Biochemist: The target is a bacterial DUF4019 domain-containing protein.

Target sequence: MKPVLLSLACFGLLNFLPAQAAAPDGVEKAKLAAQHWLALTDRQQYAQSWQQAAGFFKASIPQSTWVKALKTNRAPLGRLKSRQLKFSAFTKTLPKAPKGNYVLLHYRSVFERQANVTETVTTLLDKGGVWRVAGYSIQR

Starting minibinder sequence: MSDKEELLQEFKFEFDQMRLSGDVKGAQEFYNDLVEMRKDKDADPDFKKEMKKMLDEIEKELNQ

Structure prediction before any mutation:
Amino acid sequence: MKPVLLSLACFGLLNFLPAQAAAPDGVEKAKLAAQHWLALTDRQQYAQSWQQAAGFFKASIPQSTWVKALKTNRAPLGRLKSRQLKFSAFTKTLPKAPKGNYVLLHYRSVFERQANVTETVTTLLDKGGVWRVAGYSIQR
Amino acid sequence: MSDKEELLQEFKFEFDQMRLSGDVKGAQEFYNDLVEMRKDKDADPDFKKEMKKMLDEIEKELNQ
Repeated sequence: MKPVLLSLACFGLLNFLPAQAAAPDGVEKAKLAAQHWLALTDRQQYAQSWQQAAGFFKASIPQSTWVKALKTNRAPLGRLKSRQLKFSAFTKTLPKAPKGNYVLLHYRSVFERQANVTETVTTLLDKGGVWRVAGYSIQR
Repeated sequence: MSDKEELLQEFKFEFDQMRLSGDVKGAQEFYNDLVEMRKDKDADPDFKKEMKKMLDEIEKELNQ
């Protein structure tokens, strides 16, 4: 009785099922990516928040412009006191953006100097199957 | 106002800023993108329902 001649190539096929096929199921990964990214802004690591953003984001705004925008609009609010995710929504189509896999994340946040702040994070399933921030807005 | 309505109001605000600044082409392109977003069969159905209200407002403004 011969042993089974199983090719390792069949094992490789199981590893090819990428995050791209799990767009609606990727919402939890998108939430984690947004949480990590927001922590950079909370620590005033604005340059790093740009560096870790999606390629689409970096192509749309220079790092120095981004850093200035957060110094103007985020830094004056002070320390984060609380942040609550209110809802998330998956979409493949987003205004002013190419078709992709996006998760919109809408937060209600309280900072030291401003209550009732709305933060919206847009995440994109970027190259390499990694969720990254592709947009951010803050309204007080 | 629901949280989905709040997010849609952010889109409406961006559209309004384009129109008020005289960026007619940008406003039209933004509207077209919102229409495509509503057609997305994989998008959240409650979100798409709320988008109808916003799109009706925008369509009236574009026809003025």

Structural biologist: All the structures and binding outcomes we discuss are computed predictions, not measurements.

Biochemist: The first step is F30Y, in the binder's second helix. What does Phe30 touch, and what happens?

Structural biologist: The starting design has no reliable placement on the target, so Phe30 has no assignable contacts. With the mutation, the modelled interaction gets stronger, and F30Y is carried forward. Tyr30 rests against the target's Pro95 and Lys96. Aromatic rings often sit well on proline, and the added hydroxyl may suit a partly exposed spot beside lysine.

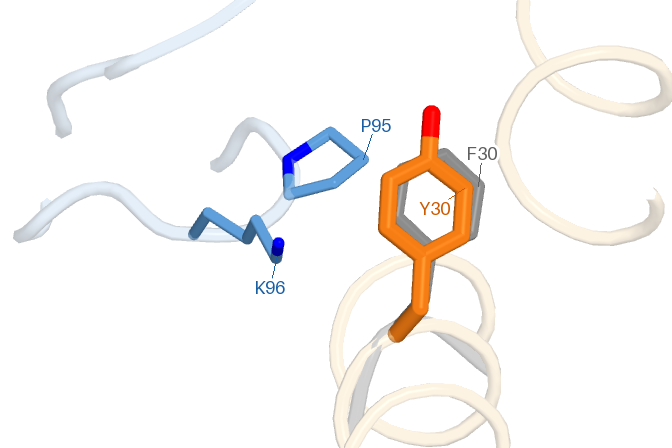
F30Y beside target Pro95 and Lys96, with the earlier binder overlaid on the new pose, the old side chain gray, the new one orange and target residues blue. The close-ups each come from a single predicted structure, whose polar contacts are dashed; the text follows the consensus of the predictions, so the two can differ.

Biochemist: What about A43W, in a binder loop?

Structural biologist: Ala43 only grazes the target's Phe90. The variant is predicted to bind far more weakly than the best design so far, so alanine stays. The binder no longer has a dependable pose, leaving no contacts to inspect. Perhaps the rigid indole is too large for this loop position.

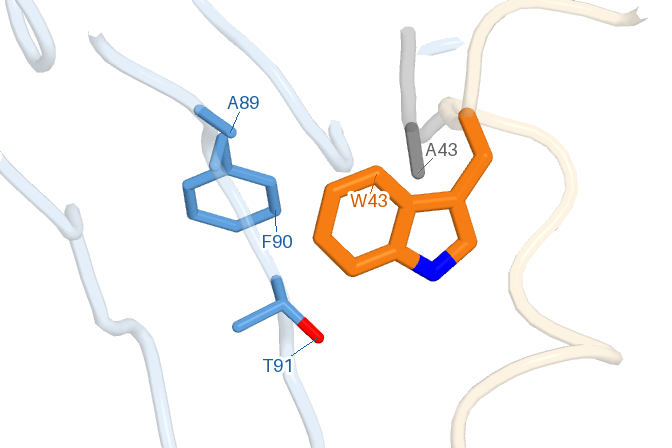
A43W with target Ala89, Phe90 and Thr91.

Biochemist: How does D33V, in the second helix, fare?

Structural biologist: Asp33 lies against the target's Pro95 and hydrogen-bonds to the backbone of its Lys96. The predicted effect is negative, and the mutation is dropped. The variant cannot be placed with confidence. Valine's side chain cannot form that hydrogen bond, and its branching is unfavorable in helices, so either could contribute.

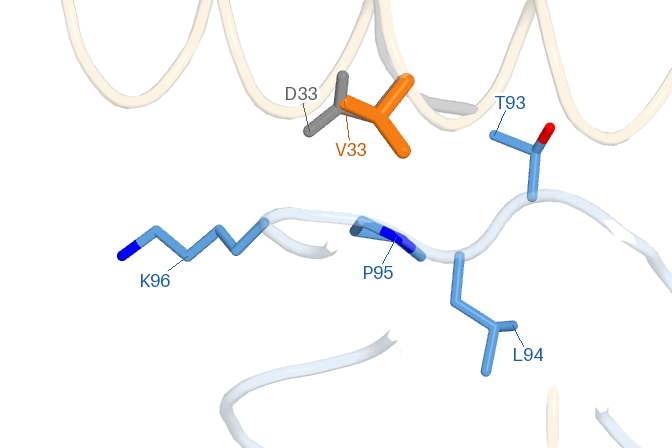
D33V overlaid on the earlier pose, with target Thr93, Leu94, Pro95 and Lys96.

Biochemist: And A43L, back in the loop?

Structural biologist: Again we start from Ala43 brushing the target's Phe90. This variant is predicted to bind far more tightly and becomes the best design so far, carrying F30Y and A43L. Leu43 itself only skims target Ala89, Phe90 and Thr91, but binder Asp42 now meets target Pro24, and binder Asp44 meets target Phe87. Leucine, smaller and more flexible than tryptophan, may help by settling the loop into a useful shape.

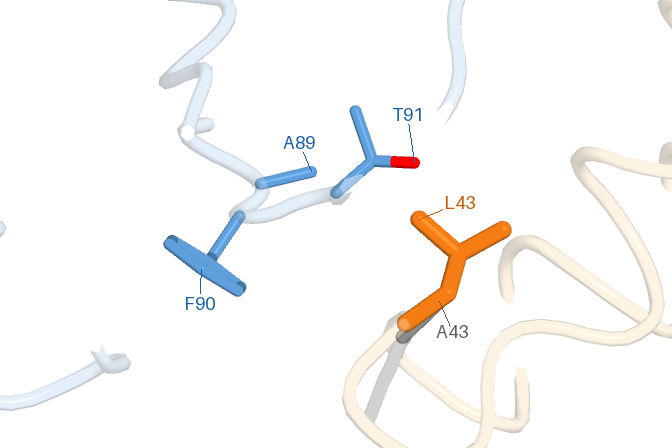
A43L with target Ala89, Phe90 and Thr91.

Biochemist: What does F11W do in the first helix?

Structural biologist: Phe11 nestles against a hydrophobic patch formed by the target's Leu94, Pro95 and Leu104. The modelled interaction gets much weaker, so phenylalanine stays. Trp11 retains only Leu104, while binder Glu10 loses its packing against target Thr120, and binder Asp44 against target Phe87. The larger ring probably fits poorly and shifts the surrounding interface.

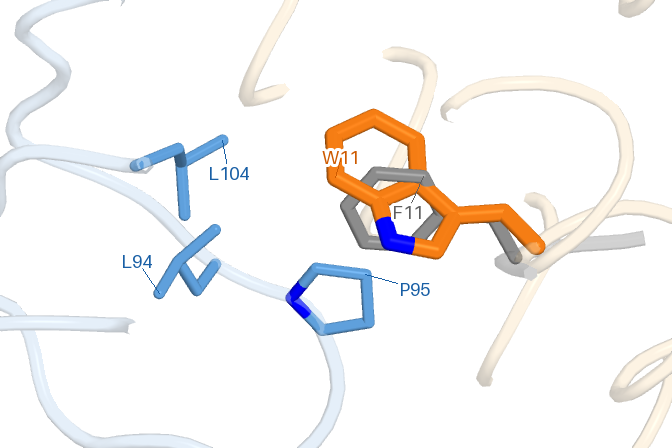
F11W with target Leu94, Pro95 and Leu104.

Biochemist: The next step is D42Q, in the loop. What follows?

Structural biologist: Asp42 contacts the target's Pro24 and Phe90. Predicted binding is essentially unchanged, and the mutation is not adopted. Gln42 keeps Phe90 but lets go of Pro24, which suggests that neither the negative charge nor the Pro24 contact is essential.

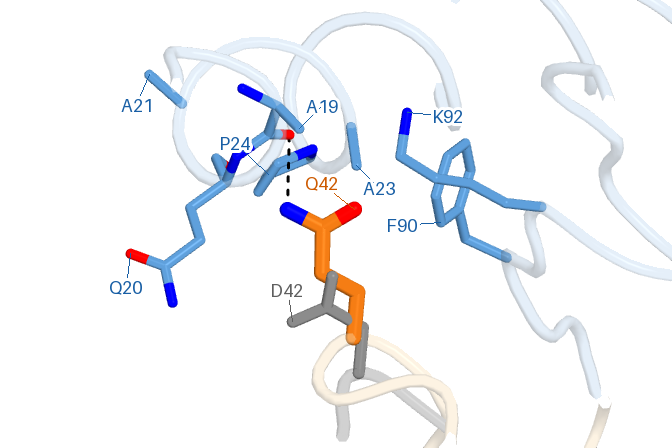
D42Q with nearby target residues, including Pro24, Phe90 and Lys92.

Biochemist: How about Y30W?

Structural biologist: Tyr30, in the second helix, sits against the target's Pro95 and Lys96. The predicted effect is neutral, so tyrosine remains. Trp30 touches the same pair. Elsewhere, binder Asp40 gains a hydrogen bond to target Thr91, while binder Phe11 and Asp42 lose their respective contacts with target Leu94 and Pro24. The position seems to accept either aromatic ring bearing a polar group.

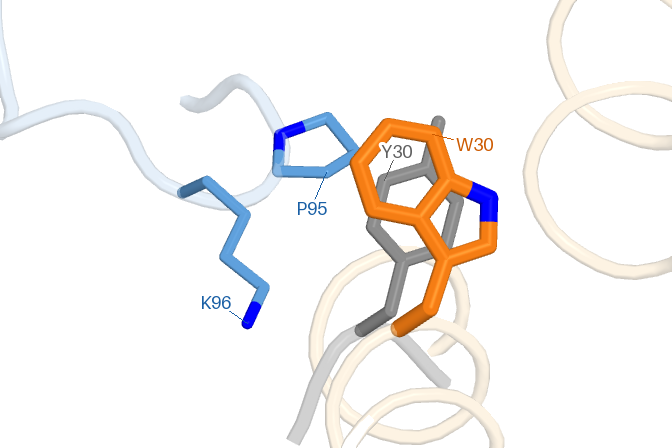
Y30W with target Pro95 and Lys96.

Biochemist: What happens with D3T, near the start of the first helix?

Structural biologist: Asp3 leans on the target's Lys86. The variant is predicted to bind more weakly and is set aside. Thr3 keeps Lys86 and also reaches target Phe87 and His106, while binder Asp42 leaves target Pro24. The added contacts don't explain the result. Possibly a negative charge near the lysine is worth more than the extra packing.

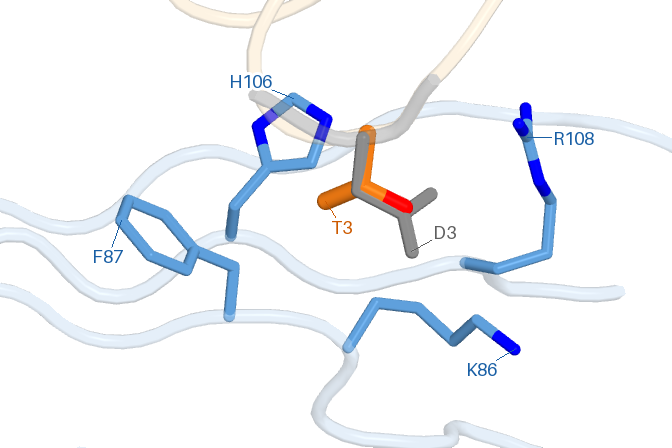
D3T with target Lys86, Phe87, His106 and Arg108.

Biochemist: And the loop mutation D44N?

Structural biologist: Asp44 rests on the target's Phe87. The modelled interaction stays about as strong, and the best design so far keeps aspartate. Asn44 makes the same contact, although binder Asp42 again parts from target Pro24. The two side chains are similar in shape, which appears to matter more here than charge.

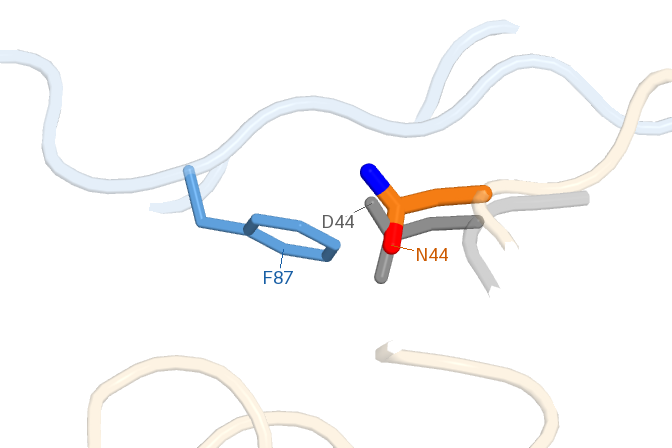
D44N with target Phe87.

Biochemist: What does D40S, also in the loop, do?

Structural biologist: Asp40 hydrogen-bonds to the backbone of the target's Lys92. The predicted effect is strongly negative, so aspartate is retained. Ser40 loses that bond and merely brushes target Phe90. Binder Glu10, Met37 and Asp42 also lose packing against target Thr120, Thr93 and Pro24, respectively. Serine may be too short to make a bond that anchors the loop.

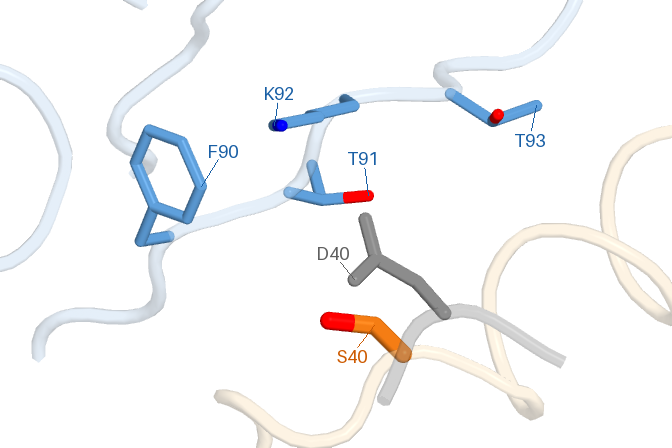
D40S with target Phe90, Thr91, Lys92 and Thr93.

Biochemist: Returning to the first helix, how does F11L compare?

Structural biologist: Phe11 covers the target's Leu94, Pro95 and Leu104. With leucine, the modelled interaction gets weaker, and the mutation is discarded. Leu11 makes no persistent target contact. Binder Asp40 gains a hydrogen bond to target Thr91, and binder Asp42 trades target Pro24 for a salt bridge to Lys92, but binder Glu10 loses its packing on target Thr120. Taken with F11W, this suggests that the patch needs phenylalanine's particular size and shape.

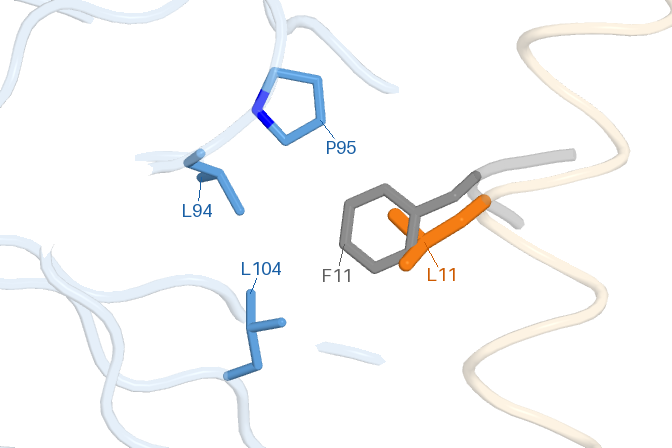
F11L with target Leu94, Pro95 and Leu104.

Biochemist: What about L7E, one helical turn earlier?

Structural biologist: Leu7 sits among the target's Phe87, Leu104 and His106. The variant is predicted to bind much more weakly, so leucine stays. No trustworthy pose emerges. A likely reason is the cost of stripping water from a carboxylate to place it on a largely nonpolar surface.

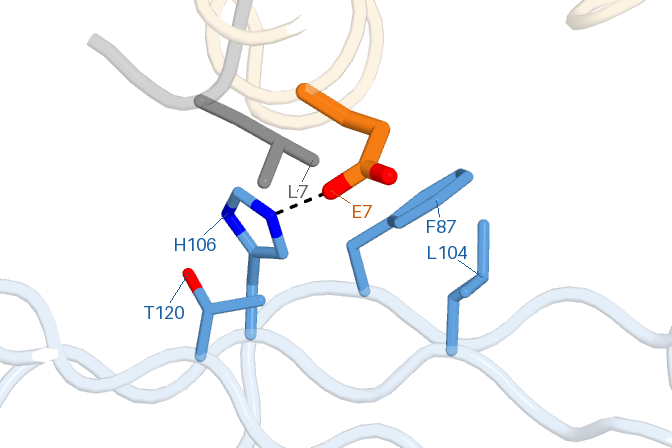
L7E with target Phe87, Leu104, His106 and Thr120.

Biochemist: How does L34F, in the second helix, turn out?

Structural biologist: Leu34 touches the target's Pro95. The predicted effect is large and negative, and the mutation is not kept. Phe34 still touches Pro95, but binder Glu10 no longer lies against target Thr120. That modest change hardly explains the size of the effect, though the ring might disturb how the binder's helices fit together.

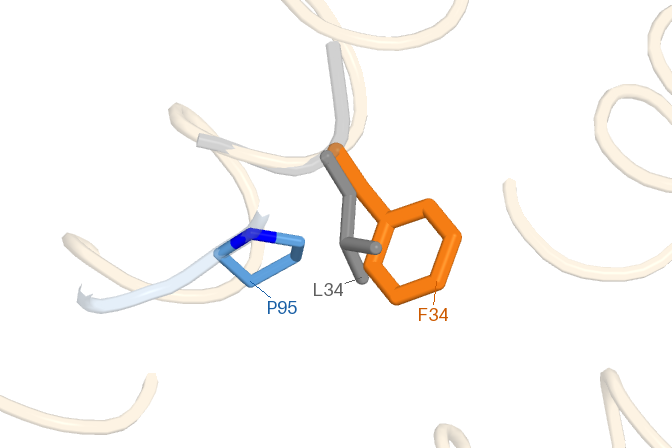
L34F with target Pro95.

Biochemist: And L7Y, in the first helix?

Structural biologist: Leu7's partners are the target's Phe87, Leu104 and His106. The modelled interaction gets far weaker, so leucine is retained. Tyr7 keeps those partners and adds target Thr120, while binder Glu6 gains packing against target His106 and binder Asp40 bonds to target Thr91. However, binder Phe11, Asp42 and Asp44 separate from target Leu104, Pro24 and Phe87, respectively. The bulkier, more polar side chain seems to make room at its neighbors' expense.

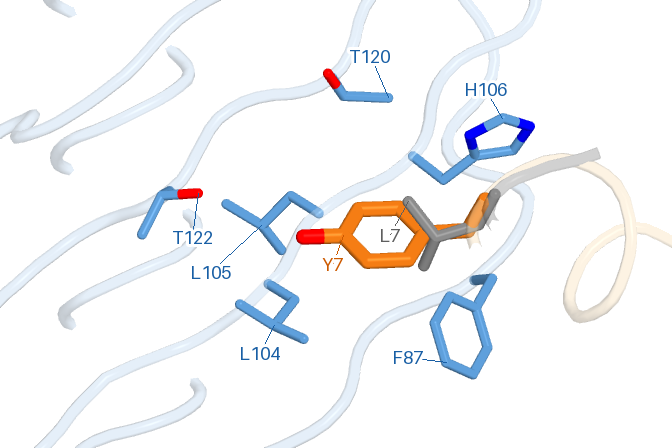
L7Y with nearby target residues, including Phe87, Leu104, His106 and Thr120.

Biochemist: What comes of E14Y, farther along that helix?

Structural biologist: Glu14 has no lasting contact with the target. The variant is predicted to bind more weakly and is dropped. Tyr14 finds no steady partner either. Binder Asp40 gains the bond to target Thr91 and binder Asp42 loses target Pro24, but both shifts also accompany the neutral Y30W, so the contacts leave this result unexplained.

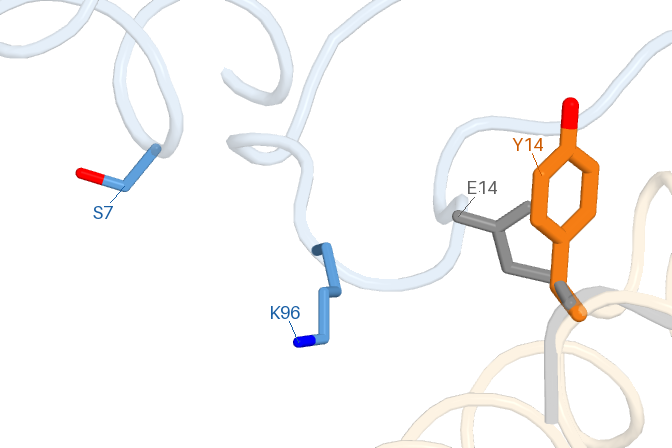
E14Y with target Ser7 and Lys96.

Biochemist: The next step is D33I, in the second helix. What is the prediction?

Structural biologist: Asp33 contacts the target's Pro95 and bonds to its Lys96 backbone. The modelled interaction becomes much weaker, and aspartate stays. As with valine, the binder's placement becomes uncertain. Both replacements are nonpolar and branched close to the backbone, so we cannot separate losing the hydrogen bond from straining the helix.

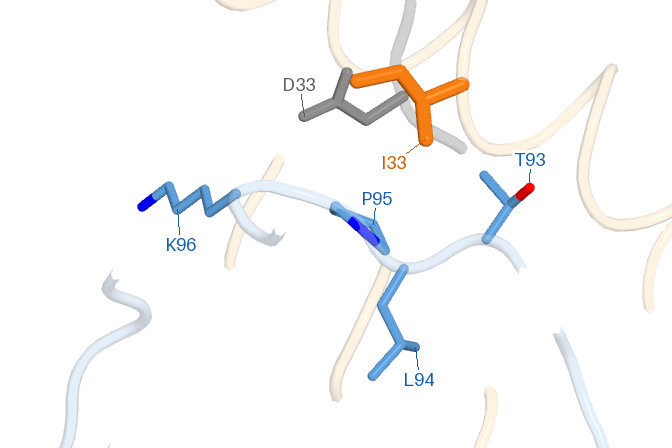
D33I with target Thr93, Leu94, Pro95 and Lys96.

Biochemist: What about E10A, in the first helix?

Structural biologist: Glu10 hydrogen-bonds to the target's Thr120 and Ser137 and also lies against that threonine. The predicted effect is negative, so glutamate remains. Ala10 has no consistent target contact. Binder Asp40 gains a hydrogen bond to target Thr91 and packing against Lys92, which also forms a salt bridge with binder Asp42. Meanwhile, binder Phe11 and Asp42 lose target Leu94 and Pro24, respectively. The loop's gains apparently cannot replace a carboxylate that reaches the target's hydroxyls.

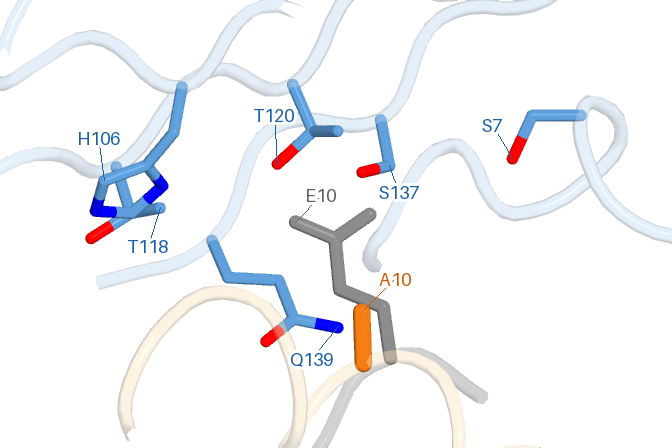
E10A with nearby target residues, including Thr118, Thr120, Ser137 and Gln139.

Biochemist: How does F47Y, in the third helix, fare?

Structural biologist: Phe47 meets the ring of the target's Phe87. The variant is predicted to bind far more weakly and is not carried forward. Tyr47 keeps that contact, and binder Glu6 gains packing against target His106, so the contacts offer no clear cause. The hydroxyl may end up buried without a hydrogen-bond partner.

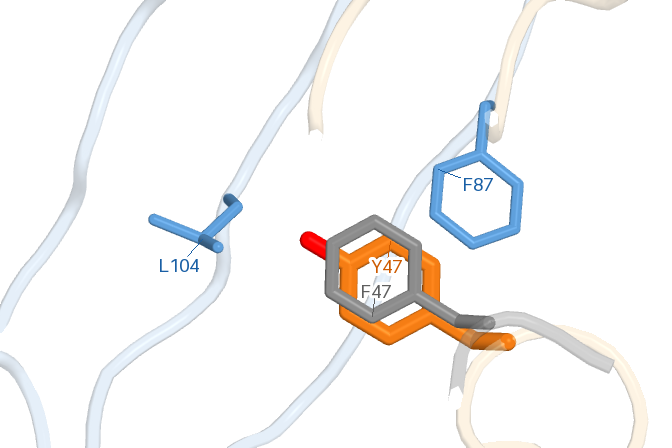
F47Y with target Phe87 and Leu104.

Biochemist: And M37T, in the second helix?

Structural biologist: Met37 stretches across the target's Thr91, Thr93 and Leu94. The modelled interaction gets weaker, so methionine stays. Thr37 hydrogen-bonds to target Thr93 through backbone and side-chain atoms but gives up the broader packing. Binder Glu10 picks up target Gln139, and binder Asp42 loses target Pro24. Hydrogen bonds must compete with water, so they may not repay the loss of methionine's nonpolar coverage.

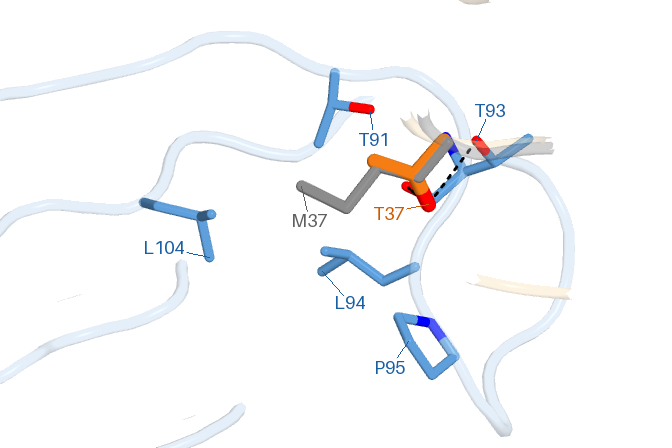
M37T with nearby target residues, including Thr91, Thr93 and Leu94.

Biochemist: Which design is best overall?

Structural biologist: It is the one carrying F30Y and A43L. It is predicted to bind far more tightly than the starting design, with a confidently modelled interface.

Final sequence: MSDKEELLQEFKFEFDQMRLSGDVKGAQEYYNDLVEMRKDKDLDPDFKKEMKKMLDEIEKELNQ

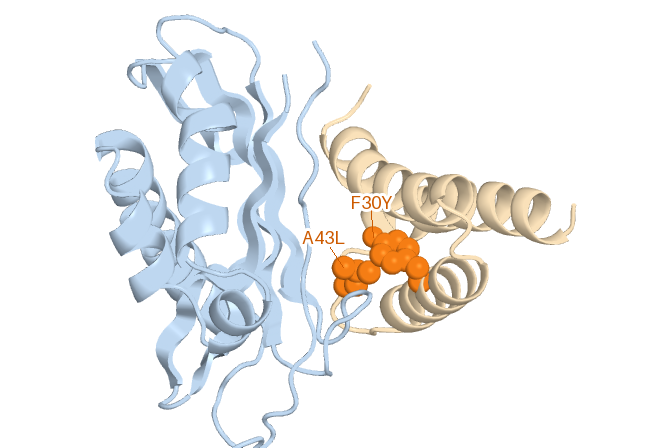
The whole final complex, with the target pale blue, the binder pale orange and the side chains from F30Y and A43L as orange spheres.

Biochemist: So what does this target want from a binder?

Structural biologist: The predictions favor closely fitted nonpolar side chains over the target's Phe87, Leu94, Pro95 and Leu104, supplied by binder Leu7, Phe11, Leu34, Met37 and Phe47. They also favor tyrosine or tryptophan at binder position 30, beside target Pro95 and Lys96, and leucine at loop position 43, whose benefit may be indirect.

Around that core, they favor acidic binder residues: Glu10 for the hydroxyls of target Thr120 and Ser137, Asp33 and Asp40 for the target backbone at Lys96 and Lys92, and Asp3 beside target Lys86. Binder positions 42 and 44 each tolerate a neutral amide.

In the binder, the predictions argue against charge at position 7, larger aromatics at 7, 11, 34 and 43, a hydroxyl on the ring at 47, branched nonpolar residues at 33, and shorter side chains at 10, 11, 37 and 40. Tyrosine at 14 is also disfavored, for no evident reason. Several variants gain contacts yet are predicted to bind more weakly, so preserving the existing fit appears to matter more than touching more of the target.